The target is a cyclic nucleotide-binding domain-containing protein from Gammaproteobacteria, possibly just one domain of it.

Target sequence: MTLQELFEEYAALKQYRPGEIIFKAGEAGIEMYLIQSGEVEIHNGKNLIRTLKPGDLFGEMALIGNEPRSATAIAKTHCNLIPVDENRFLFLVRQNPYFSLYVMEILATRLRSHV

Starting minibinder sequence: DNEEDERRFAEALEEILEKSNFSPDEAEEIKRLALAIANGDLSDEEILEAFRELIRIIARAARQ

In silico complex, binder last:
């Protein structure tokens, strides 16, 4: 069973048009997002920090860390996003132990590239 | 086959840790937390706390 197969069971998508703000730094957030299609820019103020692609997730710190959004997320292209709230996150962790490794790999990769 | 699945999980985890240049102590703690999550015996609150601890270790390592 692959991570994509797990996400394919998800019924609801959120769609964004190019230039739409998905969330702003400082806002309360209760969901993270997996990118099914399109690209998302992560900004710290006016600075572009990274551009995310299909298969990437973002917004994890608000969900896991129970913190305000640490950055602003903006759709670069038309995007289909899979929202993941706390219950869904726990479900995915329990359904596939490799989901936890997927999350860890993304976080570790982002920390390595901060230089 | 439980042994094979555990081996595959451990190998995937080791690959992630090698890419990330954690200290031996950090890598060992990350392994312990990842295996505890994968075991399936943790409560919802314990899973969330384990992930918070993972994030804290990773963030600390990046600041050094």
């Amino acid at each position: 069973m692959t991570l994509q197969e797990l996400f394919e069971e998800y019924a609801a998508l959120k769609q964004y048009r190019p230039g739409e703000i998905i969330f702003k730094a400082g806002e309360a957030g209760i969901e993270m997002y997996l990118i099914q299609s399109g690209e998302v820019e992560i900004h710290n103020g006016k600075n572009l920090i990274r551009t995310l692609k299909p298969g990437d997730l973002f917004g994890e710190m608000a969900l896991i860390g129970n913190e305000p959004r640490s950055a602003t997320a903006i759709a670069k292209t038309h995007c289909n996003l899979i929202p993941v709230d706390e219950n869904r996150f726990l479900f995915l962790v329990r359904q596939n132990p490799y989901f936890s490794l997927y999350v860890m790999e993304i976080l570790a990769t982002r920390l390595r590239s901060h230089v | 086959d439980n042994e094979e699945d555990e081996r595959r999980f451990a190998e995937a985890l080791e690959e992630i840790l090698e890419k990330s240049n954690f200290s031996p102590d950090e890598a060992e703690e990350i392994k312990r937390l990842a295996l505890a999550i994968a075991n399936g015996d943790l409560s919802d609150e314990e899973i969330l706390e384990a992930f918070r601890e993972l994030i804290r270790i990773i963030a600390r390592a990046a600041r050094q």

Every complex described here is a model, and every binding outcome is a prediction drawn from such models, not a measurement.

## Variant 1

The binder changes K to L at position 19 and R to K at position 52. K19 forms a salt bridge with the target's E105, while R52 rests against the target's I64 and hydrogen-bonds to its backbone.

In silico, these substitutions should lower affinity, so the starting sequence remains the working design. L19 only grazes the target's R112, and K52 lies against its G65. Both polar links are gone, and either loss could be responsible.

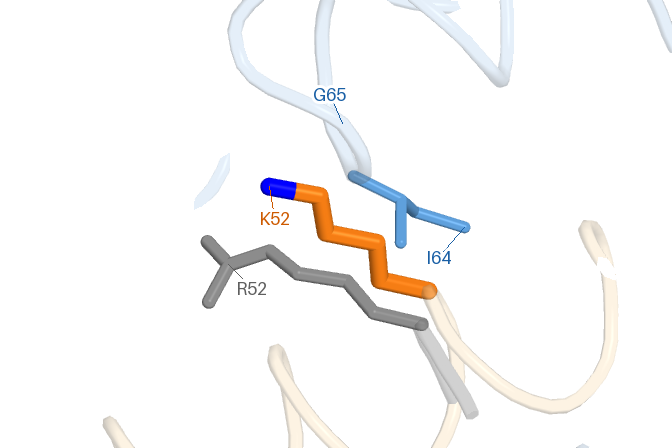
R to K at binder position 52 beside target I64 and G65, with the old side chain gray, the new one orange and target residues blue. Here and below, any dashes link polar atoms that lie close in one sampled model; the discussion ignores those that don't recur across predictions.

## Variant 2

The substitutions are L to Y at position 42 and I to D at position 47. L42 makes a backbone hydrogen bond to the target's R94, and I47 nestles against target L90, V93 and R94.

The predicted hold is far looser, and both are discarded. The model cannot place the binder reliably, so new contacts are unknown. Burying aspartate's charge against a largely hydrophobic patch is a plausible cause, though tyrosine's bulk may contribute.

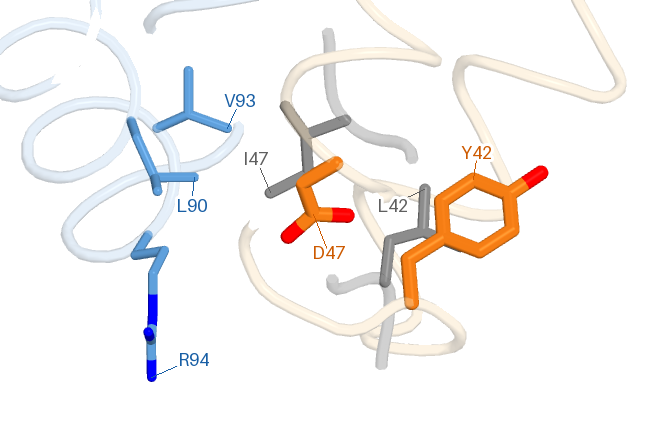
I to D at 47 and L to Y at 42, with target L90, V93 and R94.

## Variant 3

This variant changes A to M at position 34, L to I at 42 and A to V at 62. A34 has no consistent target contact, L42 bonds through its backbone to target R94, and A62 touches target L111.

It behaves as an improved binder in the model and becomes the working design. M34 reaches the target's S100, L101 and M104, and V62 adds target R112. I42 keeps its backbone bond, and the binder's G40 gains one to the same R94. Methionine filling unused space is an attractive explanation, but the three substitutions cannot be separated.

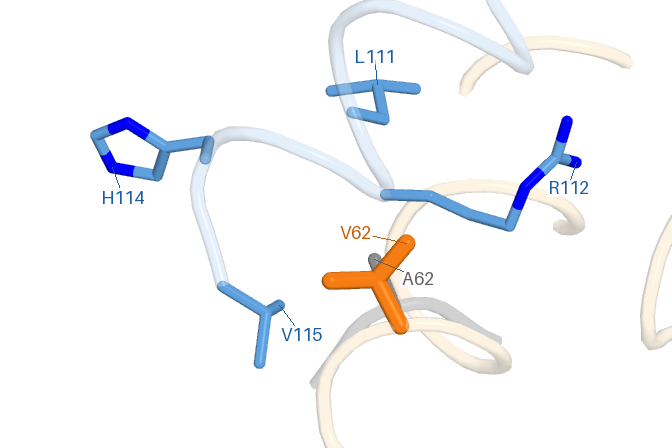
A to V at 62, with target L111, R112, H114 and V115.

## Variant 4

In the first helix, the changes are I to V at position 16 and S to L at position 20. I16 lies against target M104 and E105, and S20 just brushes target R112.

The pair is predicted to improve binding and joins the working design. V16 contacts target L101 and E105, while L20 covers target A108 and makes a backbone hydrogen bond with target R112. The binder's K19 regains its salt bridge, and its I30 meets target M104. Trimming one side chain while enlarging another may seat the helix better.

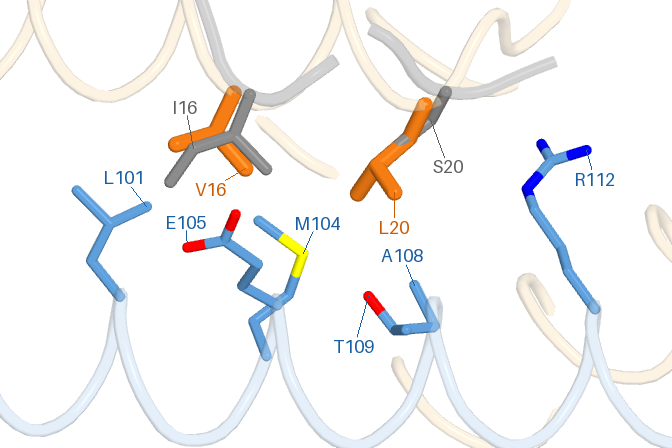
I to V at 16 and S to L at 20, with target L101, M104, E105, A108 and R112.

## Variant 5

Next come F to L at position 9 and V to M at position 62. F9 sits against target P97, Y98 and L101, with a backbone hydrogen bond to Y98. V62 touches target L111 and R112.

By computation, affinity should fall, so neither is kept. Both new side chains retain their neighbors, but the bond to Y98 disappears, as does the binder's I30 contact with target M104. A flat aromatic ring may fit beside proline and tyrosine better than leucine does, although M62 could share the blame.

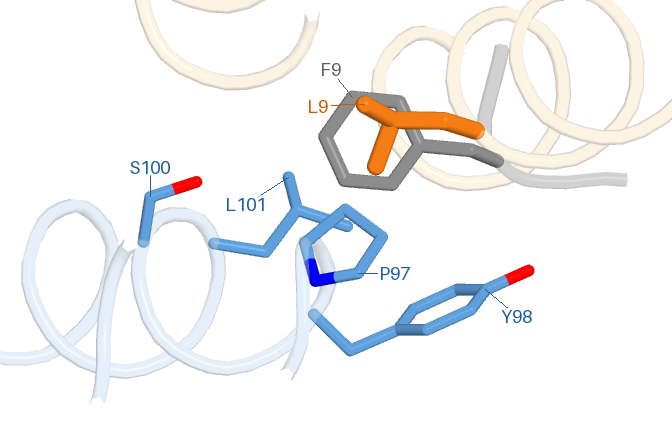
F to L at 9, with target P97, Y98 and L101.

## Variant 6

The substitutions are F to N at position 9, A to E at 12 and F to L at 22. F9 covers target P97, Y98 and L101, A12 skims the latter two, and F22 leans on target A108 and R112.

The modeled grip is much looser, and the working design stands. N9 hardly reaches its patch, E12 meets target Y98, and L22 has no stable contact. The binder's backbone bond to target R112 shifts from L20 to K19. Removing both rings probably sacrifices hydrophobic coverage that the replacements cannot supply.

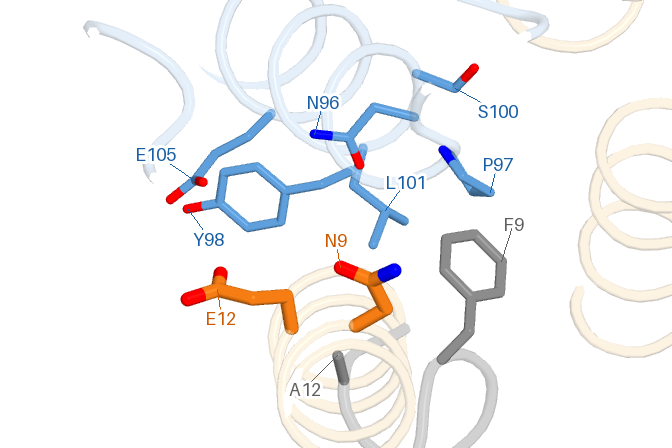
F to N at 9 and A to E at 12, with target P97, Y98 and L101.

## Variant 7

In the third helix, the changes are F to M at position 51 and I to L at position 57. F51 fits among target F89, V93, S100 and V103, whereas I57 makes no steady contact.

The model treats this variant as a compromised binder, and it is dropped. Of those target residues, M51 retains only F89, and L57 stays off the interface. The likely cause is position 51, where a slender, flexible chain cannot fill the space of a broad ring.

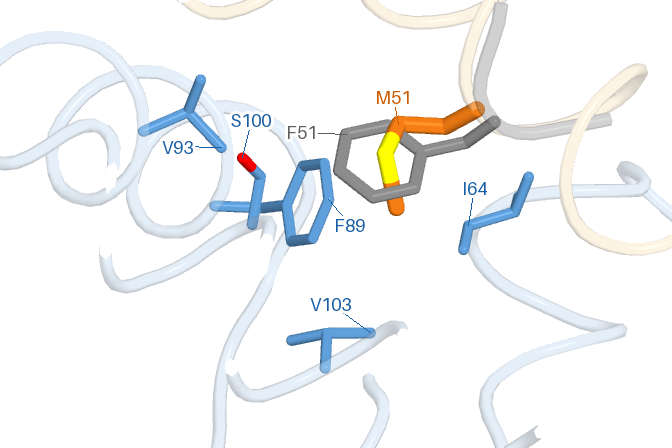
F to M at 51, with target I64, F89, V93, S100 and V103.

## Variant 8

This variant combines K to L at position 19, F to M at 51 and I to M at 55. K19 pairs with target E105, F51 occupies the pocket around target F89, and I55 contacts target M61, I64 and L107.

The combination probably impairs binding, according to the model, and is set aside. L19 loses steady contact. M51 touches target I64, F89 and V103 but misses V93 and S100, while M55 keeps its predecessor's partners and adds target G65. The lost salt bridge and ring could mask any benefit at position 55.

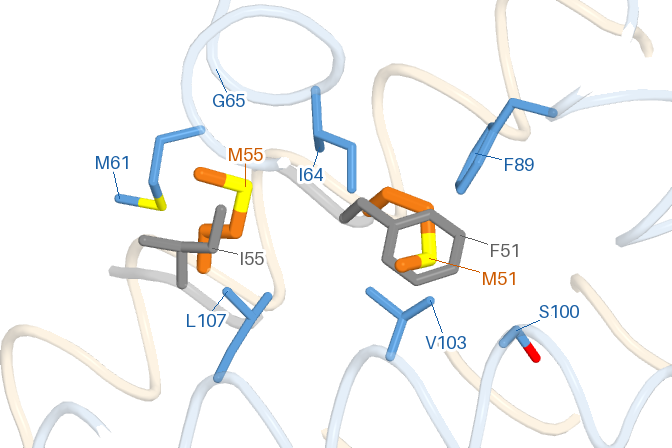
F to M at 51 and I to M at 55, with target M61, I64, G65, F89, V103 and L107.

## Variant 9

The changes are F to L at position 9 and I to L at position 47. F9 lies over target P97, Y98 and L101, and I47 over target L90, V93 and R94.

In silico, affinity should drop sharply, so both are rejected. The leucines keep the same neighbors, though position 9 again loses its backbone bond to Y98. Contacts alone do not explain so large a drop. Comparison with variant 5 hints that isoleucine's branching matters at position 47.

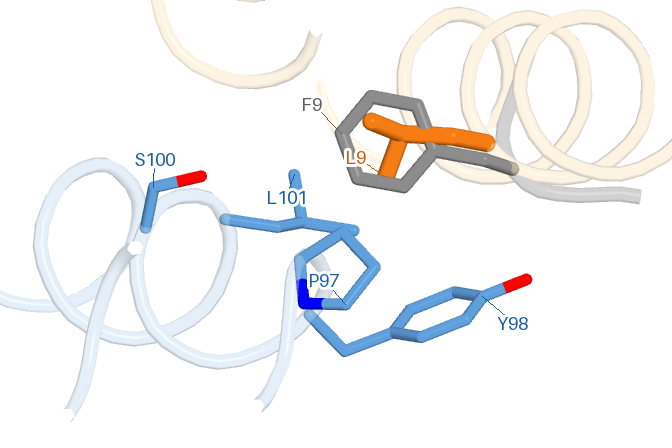
F to L at 9, with target P97, Y98, S100 and L101.

## Variant 10

Here the changes are L to I at position 54 and I to M at position 55. L54 has no regular target contact, and I55 rests on target M61, I64 and L107.

The predicted hold is tighter, and both enter the working design. I54 lightly touches target M104, M55 keeps the same partners, and the binder's I58 gains target L107. These small shifts do not clearly explain the gain, though flexible methionine may mold better to this hydrophobic surface.

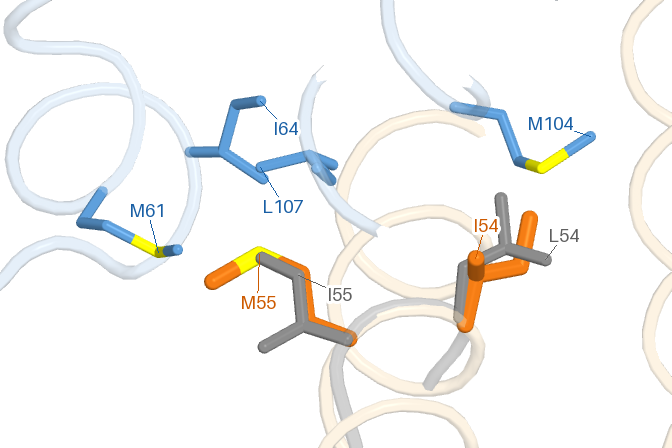
I to M at 55 and L to I at 54, with target M61, I64, M104 and L107.

## Variant 11

The substitutions are A to L at position 38 and D to A at position 44. A38 grazes target P97, while D44 touches target L90 and forms a salt bridge with target R94.

This variant is modeled as a weaker binder and is not retained. L38 presses on P97 and A44 still meets L90, but the salt bridge is gone, along with the binder's G40 bond to R94. Losing the charge pair is a likely cost, and L38 may also crowd the neighboring loop.

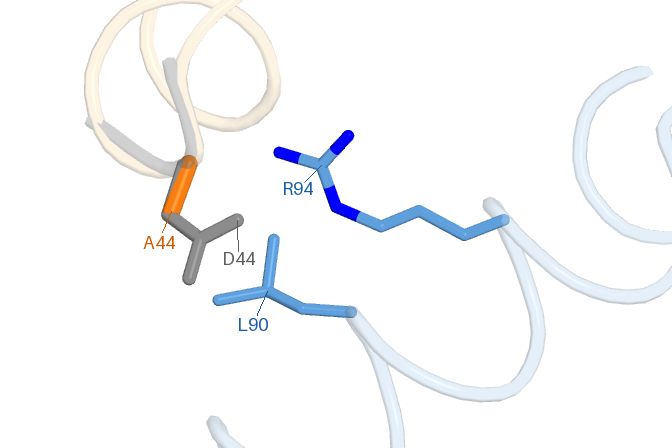
D to A at 44, with target L90 and R94.

## Variant 12

This variant changes K to L at position 19, L to M at 35 and I to Q at 58. K19 pairs with target E105, L35 lacks steady contact, and I58 lies against target L107, A108 and L111.

The set is predicted to impair binding, leaving the working design unchanged. Neither L19 nor M35 engages the target consistently. Q58 hydrogen-bonds to the backbone of target M104 and A108 but gives up L111. Those bonds may not repay the cost of burying a polar group and losing the salt bridge.

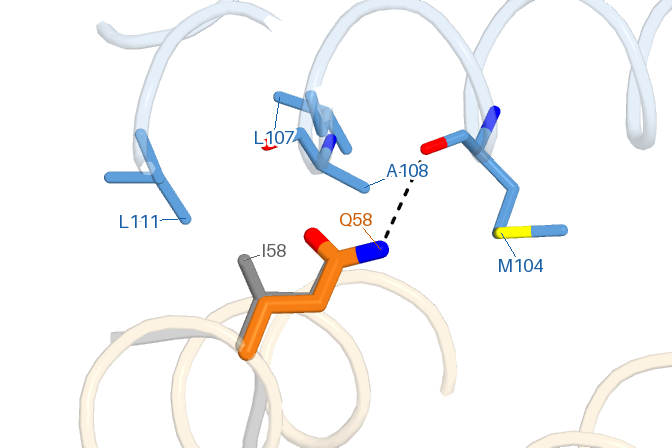
I to Q at 58, with target M104, L107, A108 and L111.

## Variant 13

The changes are L to S at position 20 and M to L at position 34. L20 covers target A108 and bonds through its backbone to target R112, while M34 spans target S100, L101 and M104.

Computed affinity falls, so L20 and M34 stay. S20 scarcely touches its former partners, and L34 no longer reaches L101. Both replacements have less reach, consistent with the gains in variants 3 and 4, though neither is tested alone.

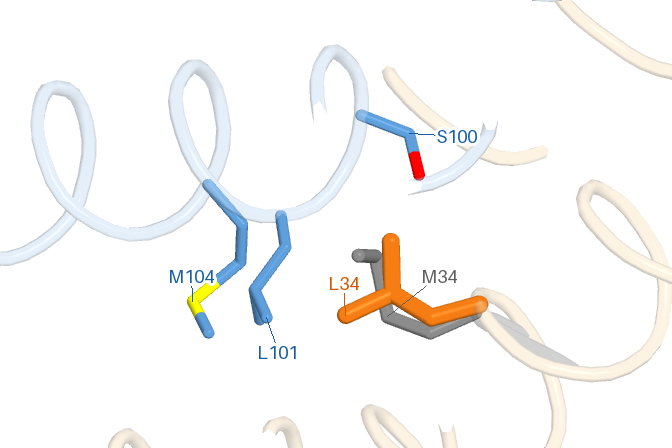
M to L at 34, with target S100, L101 and M104.

## Variant 14

The substitutions are L to Y at position 33, A to L at 38 and F to M at 51. L33 has no stable contact, A38 brushes target P97, and F51 sits among target I64, F89, V93, S100 and V103.

The modeled hold is far looser, and none is adopted. Y33 stays off the target, L38 leans on P97, and M51 loses I64 and V93. The binder's G40 bond to target R94 also disappears. An underfilled pocket and crowding near the loop could both contribute.

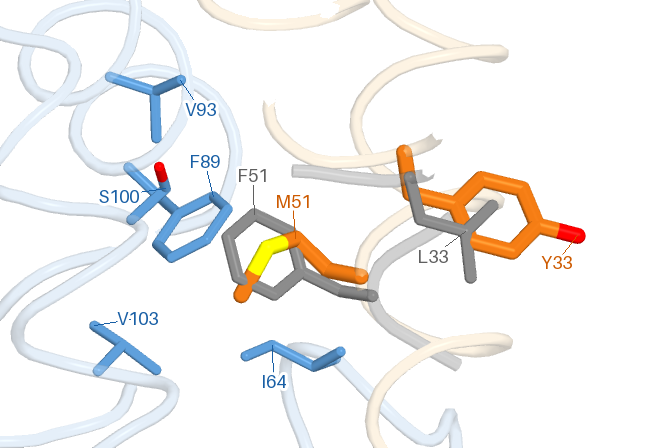
F to M at 51 and L to Y at 33, with target I64, F89, V93, S100 and V103.

## Variant 15

This time the changes are just A to L at position 38, which skims target P97, and F to M at position 51, which fills the pocket around target F89.

The prediction is a severely compromised binder, and the working design stands. L38 and M51 make the same contacts as in variant 14, and the binder's G40 bond is again missing. Y33 is therefore unnecessary for a large predicted loss. The drop exceeds that of variant 7, suggesting that L38 adds a cost, although the working design has changed since then.

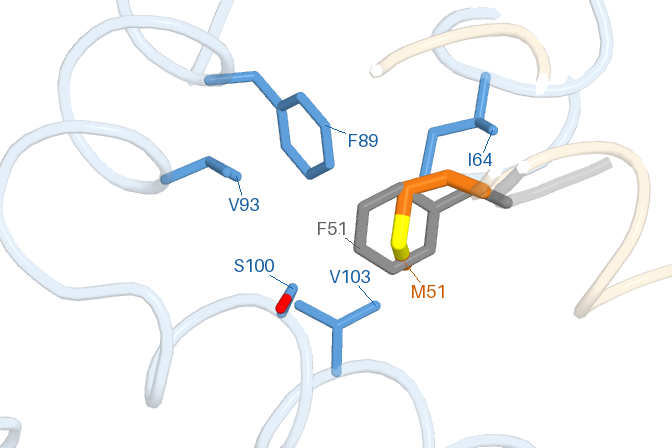
F to M at 51, with target I64, F89, V93, S100 and V103.

## Variant 16

The changes are M to S at position 34, F to M at 51 and R to K at 52. M34 spans target S100, L101 and M104, F51 fills its pocket, and R52 hydrogen-bonds to the backbone of target I64.

Together they are expected to impair binding greatly, and all are discarded. S34 merely grazes M104, M51 holds only target F89 and V103, and K52 touches I64 without the bond. Shrinking both hydrophobic side chains probably hollows out the middle of the interface.

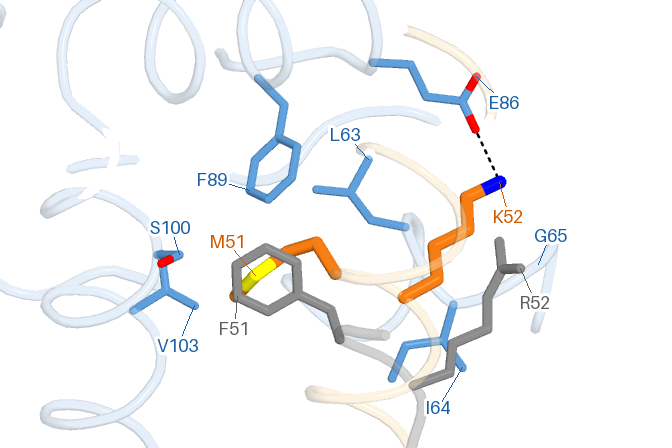
F to M at 51 and R to K at 52, with target I64, G65, F89, S100 and V103.

## What the predictions favor

The best design is variant 10, which also carries the substitutions of variants 3 and 4. Its interface is modeled with confidence, and it is predicted to bind far better than the start.

Final sequence: DNEEDERRFAEALEEVLEKLNFSPDEAEEIKRLMLAIANGDISDEEILEAFREIMRIIARAVRQ

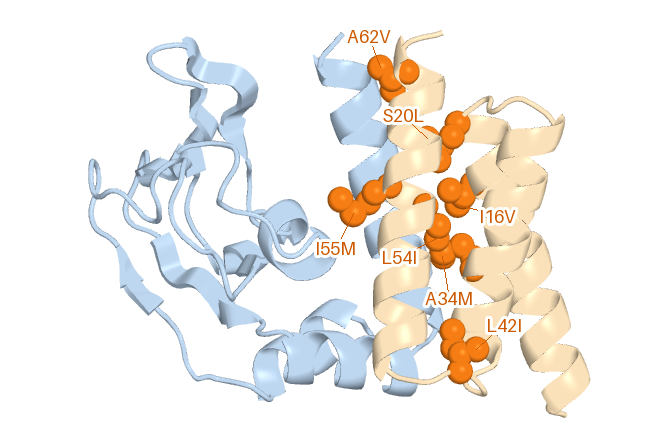
The whole final complex, with the target pale blue, the binder pale orange and side chains that differ from the start as orange spheres.

The predictions favor close hydrophobic coverage of the target's helices. Aromatic rings suit binder position 51, in the pocket around target F89, and position 9, beside target P97 and Y98. Methionine suits positions 34 and 55, reaching target L101 and M104 from the former and M61, I64 and L107 from the latter. Branched hydrophobic residues at binder positions 16, 20, 47, 58 and 62 extend that coverage.

Around this core, the models favor keeping the salt bridges from binder K19 to target E105 and from binder D44 to target R94, plus the bond from binder R52 to the backbone of target I64. They disfavor replacing the rings, putting polar residues on hydrophobic patches and enlarging binder position 38. Because substitutions always come in groups here, each single-position preference remains an inference.